User: The target is the HTH marR-type domain-containing protein from Intestinibaculum porci.

Target sequence: MFTAYDVHALTELILEKYTLAMKPLSKELHIPLKAVEILMFLANNPEHASAKEICDSLHMKSGIVSVHIDRLVEDGYLTRETSHADRRLISLRVTSKATPIKLKGQALQKQFLSDAFAGMSEEELTAFHQSIEKIVDNLQGMEG

Starting minibinder: MSDRILSLAFQALAIALAADEEEEIRELAAGMDEEERRDFRRRLEESDGPPPTEEERVASVLAFLFIAAQ

Co-folded model of the target and the binder:
Amino acid sequence: MFTAYDVHALTELILEKYTLAMKPLSKELHIPLKAVEILMFLANNPEHASAKEICDSLHMKSGIVSVHIDRLVEDGYLTRETSHADRRLISLRVTSKATPIKLKGQALQKQFLSDAFAGMSEEELTAFHQSIEKIVDNLQGMEG
Amino acid sequence: MSDRILSLAFQALAIALAADEEEEIRELAAGMDEEERRDFRRRLEESDGPPPTEEERVASVLAFLFIAAQ
Repeated sequence: MFTAYDVHALTELILEKYTLAMKPLSKELHIPLKAVEILMFLANNPEHASAKEICDSLHMKSGIVSVHIDRLVEDGYLTRETSHADRRLISLRVTSKATPIKLKGQALQKQFLSDAFAGMSEEELTAFHQSIEKIVDNLQGMEG
Repeated sequence: MSDRILSLAFQALAIALAADEEEEIRELAAGMDEEERRDFRRRLEESDGPPPTEEERVASVLAFLFIAAQ
């Protein structure tokens, strides 16, 4: 039976294995994983291009984010632009230098998911989703 | 899986990654000169909010698993 893990142990295992899965890209670029995460966030969400949106979406401190942004701009992965609608706002734009990073990062993420869910049948995945839907339905039927 | 769903799943996971602040701060500072470290310390002191709690980290990982299983 698979009851040896508590929820905390599962959390640490997933984070450990994901960090290892992404490490080759971080090493190739000589930038930290969190800088890769910032690049991928901006590449996937060009409409959410402020440092505040990065902090909120990735739950990172502004001081840490600002250092990563400074380095990514210095290395040519990002540019800073003033918003046309509000000159006080700084918008971050991903450059073409970051395109291979987005693609490789996505490929590594997809491989990580493929490995983590390996051996699960379509029936198992369907049952998982149906169980969650039943819980959602029950919760939505409660007063409140 | 669409690129949008993939991005949402790993945004959820990124919240749990944020809890490893001390190691990241040390690694960032290791490459800095004295002026840069002083500026970095100032930026850190001006930052808002605590790191995610253990409960928030667990919730983020559970959200990741739910989204990723789709």

Reply: All structures and binding outcomes here are predictions from modeling, not measurements.

User: The first trial changes the binder's D3→E. What happens?

Reply: Predicted binding is unchanged. In the binder's first helix, D3 forms a salt bridge with target K110. The longer glutamate pairs with K102 instead and hydrogen-bonds to Q106, apparently an even trade. The starting design remains the template, the best design so far, on which each change is made.

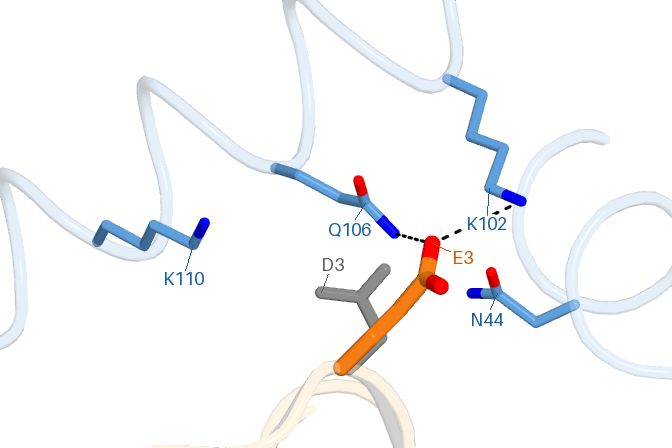
D3→E near target K102, Q106 and K110, with the old side chain gray, the new one orange and target residues blue. Here and below, any dashes link polar atoms that lie close in one sampled model; the text counts only contacts that most of the models share.

User: What about F66→E, in the binder's fourth helix?

Reply: Predicted binding is improved. F66 rests against target I132. Glutamate keeps that contact and adds packing and a hydrogen bond with H129, while binder L65 gains contact with target F128. These gains may outweigh the like charge of nearby target E133. The change enters the template.

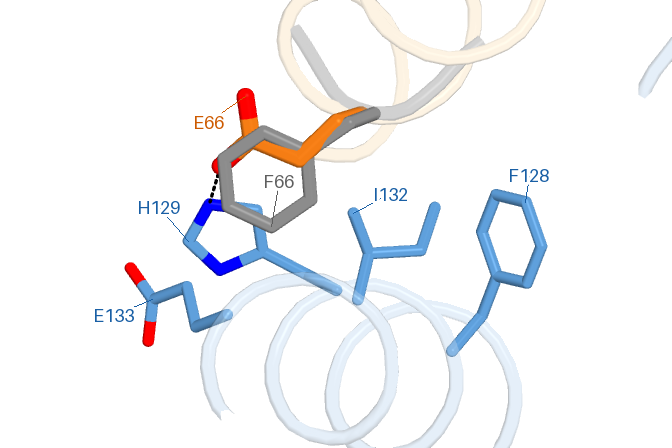
F66→E beside target F128, H129, I132 and E133.

User: And L62→K, in the same helix?

Reply: It leaves predicted binding greatly reduced, and the template keeps leucine. Either side chain only grazes target I132, so direct contacts don't explain the drop. A charge here might disturb the binder's own packing.

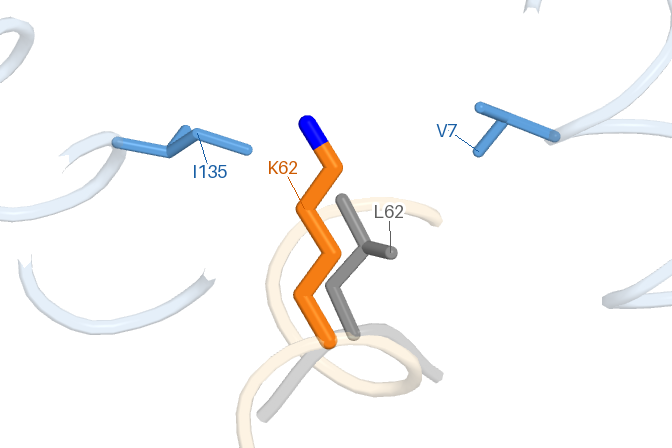
L62→K with target V7 and I135.

User: How does L28→V fare in the second helix?

Reply: Predicted binding is about the same. L28 lies against target H68, whereas valine lies against V67. Both hydrogen-bond to target R71 through the backbone, which may be why the smaller side chain is tolerated. L28 stays.

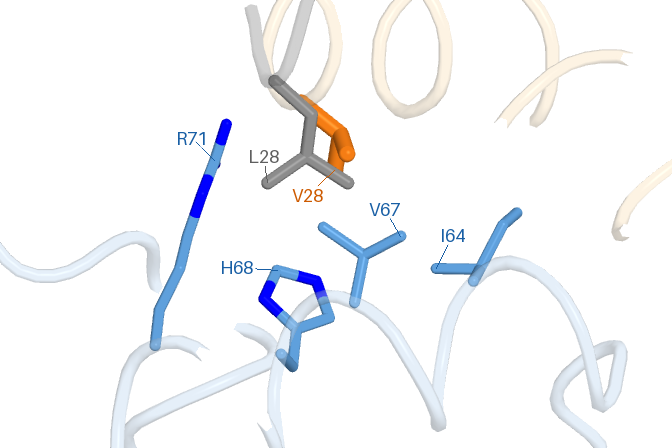
L28→V among target I64, V67, H68 and R71.

User: Suppose the binder has F64→L.

Reply: Then predicted binding is sharply reduced. From the fourth helix, F64 nestles against target I14, F112 and L113. Leucine loses F112 and only brushes the others. It is still hydrophobic, but probably too small to fill this patch, and the template retains phenylalanine.

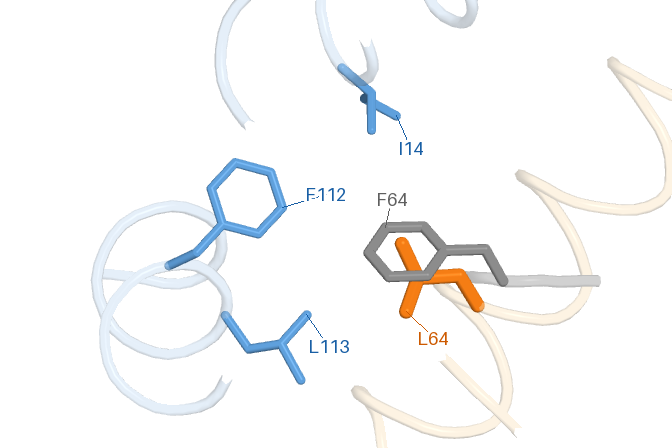
F64→L facing target I14, F112 and L113.

User: What does E24→R do in the second helix?

Reply: Predicted binding is greatly reduced, and the change is dropped. E24 sits against target K34 and I64 and hydrogen-bonds to H68. The arginine variant has no reliable modeled placement, so its contacts are unknown. Repulsion between arginine and K34 is a plausible cause.

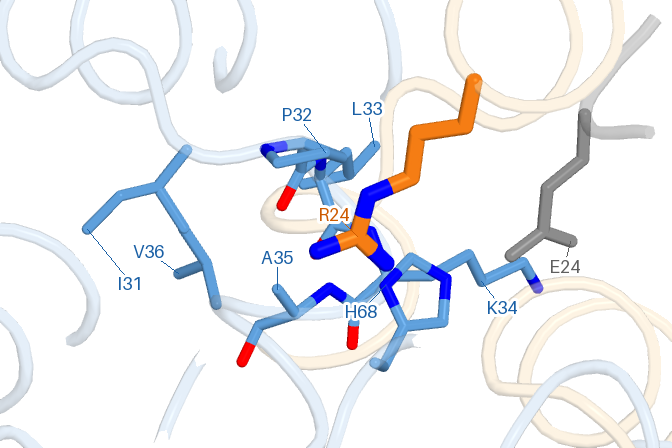
E24→R overlaid on the template's pose, near target P32, K34 and H68.

User: And E24→P at that position?

Reply: With proline, predicted binding is reduced. It makes no lasting contact with the target, giving up K34, I64 and H68, and binder L28 loses its backbone hydrogen bond to target R71. Proline also lacks the amide hydrogen that helices rely on, so it may distort this one. E24 remains.

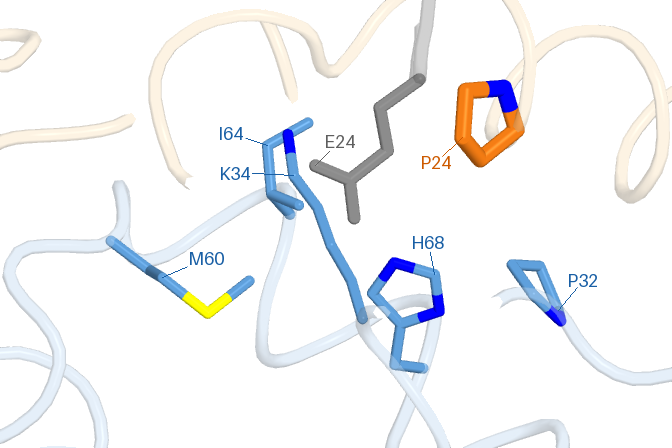
E24→P near target K34, I64 and H68.

User: What follows from E46→Q, in the third helix?

Reply: Predicted binding is essentially unchanged. Neither residue touches the target consistently, so removing this charge seems to matter little. The template stays as it is.

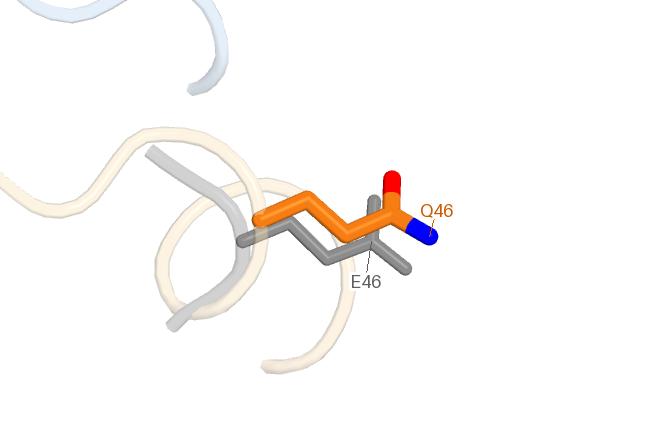
E46→Q, with no target residue close enough to draw.

User: How about L6→Q, in the first helix?

Reply: Predicted binding holds level. L6 leans on target Q106, Q109 and K110. Glutamine keeps the K110 contact and hydrogen-bonds to the backbone of Q106, though binder D3 loses its salt bridge. These polar neighbors seem to accept either side chain, and L6 is kept.

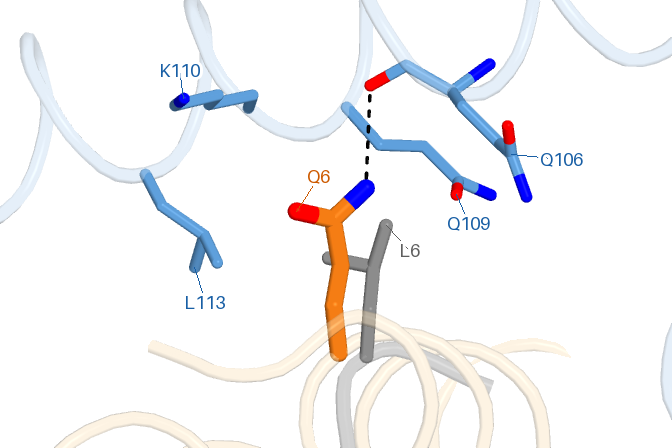
L6→Q alongside target Q106, Q109, K110 and L113.

User: Does Q11→Y, further along that helix, make a difference?

Reply: No, predicted binding is about the same. Q11 contacts target F41. Tyrosine does too, and also reaches L58 and hydrogen-bonds to N45, while binder S7 loses its packing against target N44. The ring fits, but its extra contacts bring no clear benefit, so it is not adopted.

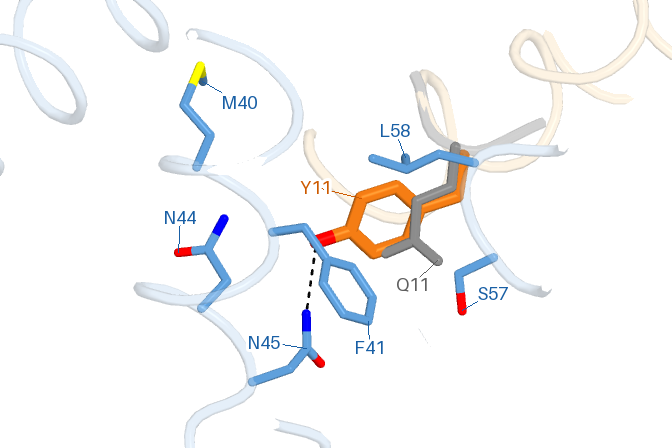
Q11→Y near target F41, N44, N45 and L58.

User: What happens with E24→D?

Reply: Predicted binding is improved. Aspartate gives up glutamate's contact with target I64 but still meets K34 and hydrogen-bonds to H68. Nearby, binder L28 now packs against target R71, and binder R43 against target V67. The shorter acid may let these helices settle more snugly while keeping a negative charge by K34. The template now carries E24→D/F66→E.

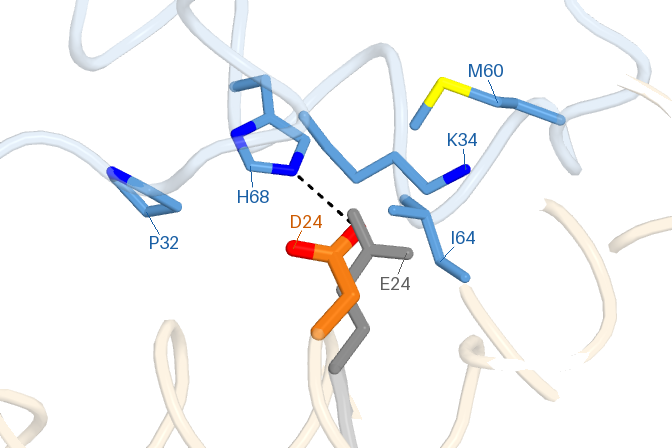
E24→D near target K34, I64 and H68.

User: And F64→L on this template?

Reply: Once again, predicted binding is greatly reduced. Leucine loses the contact with target F112 and only skims I14 and L113. The same loss on both templates supports the inference that this patch needs the ring's bulk. F64 stays.

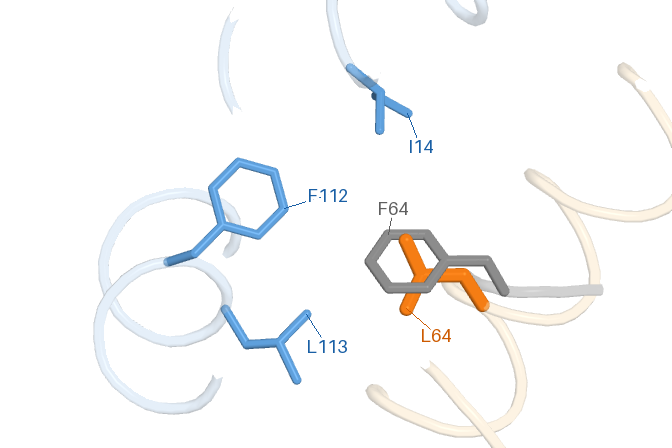
F64→L on the updated template, with target I14, F112 and L113.

User: What does D24→W give?

Reply: It gives reduced predicted binding, so aspartate is retained. Tryptophan lies against target K34 but has no negative charge and loses the hydrogen bond to H68. Binder L17 also loses its backbone hydrogen bond to K34. Bulk appears to be a poor substitute for an acid here.

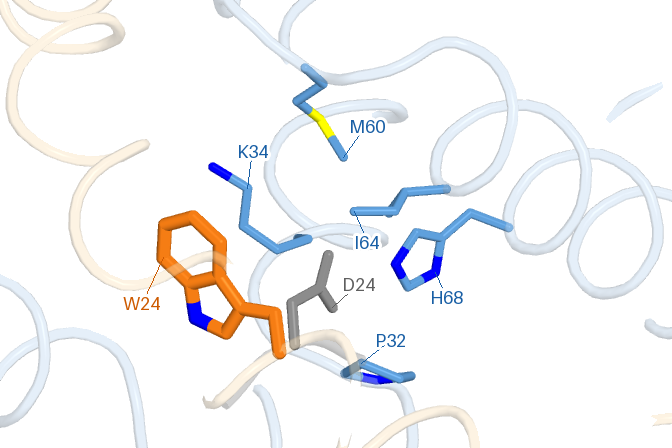
D24→W near target K34, I64 and H68.

User: How does L44→E fare in the third helix?

Reply: Predicted binding is strongly reduced. L44 presses against target I64, while glutamate finds no stable partner on the target. Putting a charge in place of this hydrophobic contact is probably costly, and it may also unsettle the binder's fold. The template keeps L44.

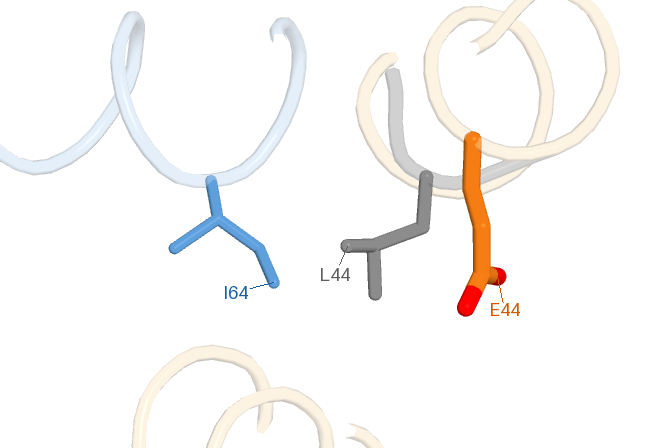
L44→E next to target I64.

User: What if E66→F restores the original residue?

Reply: Predicted binding is about unchanged. Phenylalanine trades the contacts with target H129 for packing against F128, keeps I132 and removes the like charge near E133. Glutamate's earlier advantage does not reappear, and the contacts don't settle why. Its benefit may depend on the rest of the design. E66 stays in the template.

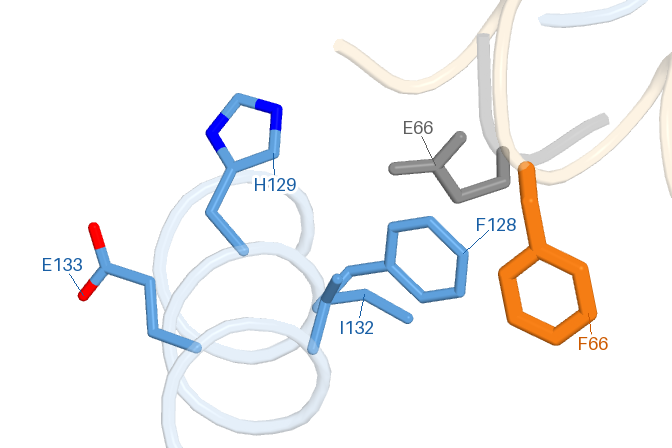
E66→F beside target F128, H129, I132 and E133.

User: And P50→G, in the loop between the third and fourth helices?

Reply: Here predicted binding is improved, and the change is carried forward. P50 has no persistent target contact, and glycine only skims target H59, M60 and K61, which hardly explains the gain. Elsewhere, binder R4 and Q11 gain hydrogen bonds to target N45. A more flexible loop may let the binder seat itself better.

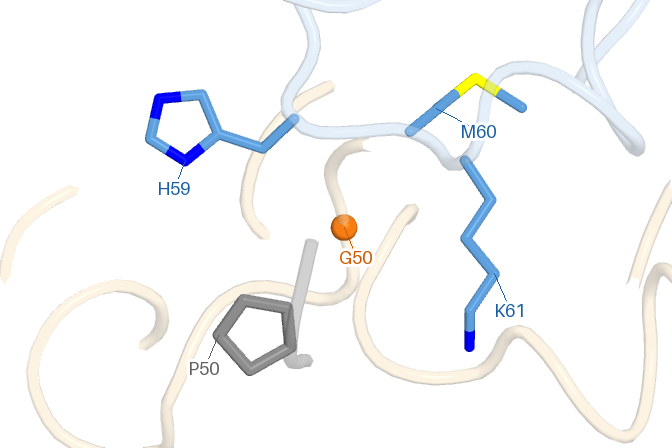
P50→G near target H59, M60 and K61, with the old binder overlaid on the new pose.

User: Which design is best overall?

Reply: The one with E24→D/P50→G/F66→E. Its predicted binding is greatly improved over the start, and its interface is modeled with confidence.

Final sequence: MSDRILSLAFQALAIALAADEEEDIRELAAGMDEEERRDFRRRLEESDGGPPTEEERVASVLAFLEIAAQ

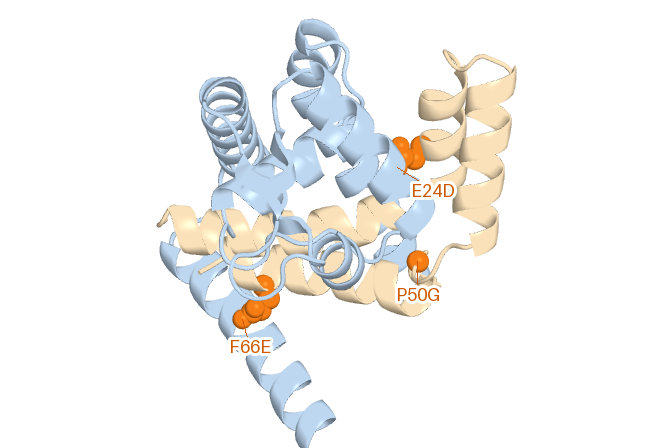
The whole final complex, with the target pale blue, the binder pale orange and the side chains that differ from the start as orange spheres.

User: So what does this target want from a binder?

Reply: The predictions favor an aromatic ring at binder position 64 against target I14, F112 and L113, and a hydrophobic side chain at 44 against target I64. At 24 they favor an acid beside target K34 and H68, with aspartate ahead of glutamate. They also favor glycine over proline at loop position 50 and, less firmly, glutamate at 66 by target H129.

In the modeled interface, binder F10, L13 and L17 add hydrophobic packing around target Y18, while binder E21, R43 and R57 form salt bridges with target K61, D70 and E12, respectively. No trial changes these residues, so their individual worth is untested.

Binder positions 3, 6, 11, 28 and 46 tolerate the changes tried. The predictions argue against shrinking F64 to leucine, putting glutamate at 44 or lysine at 62, and placing arginine, proline or tryptophan at 24.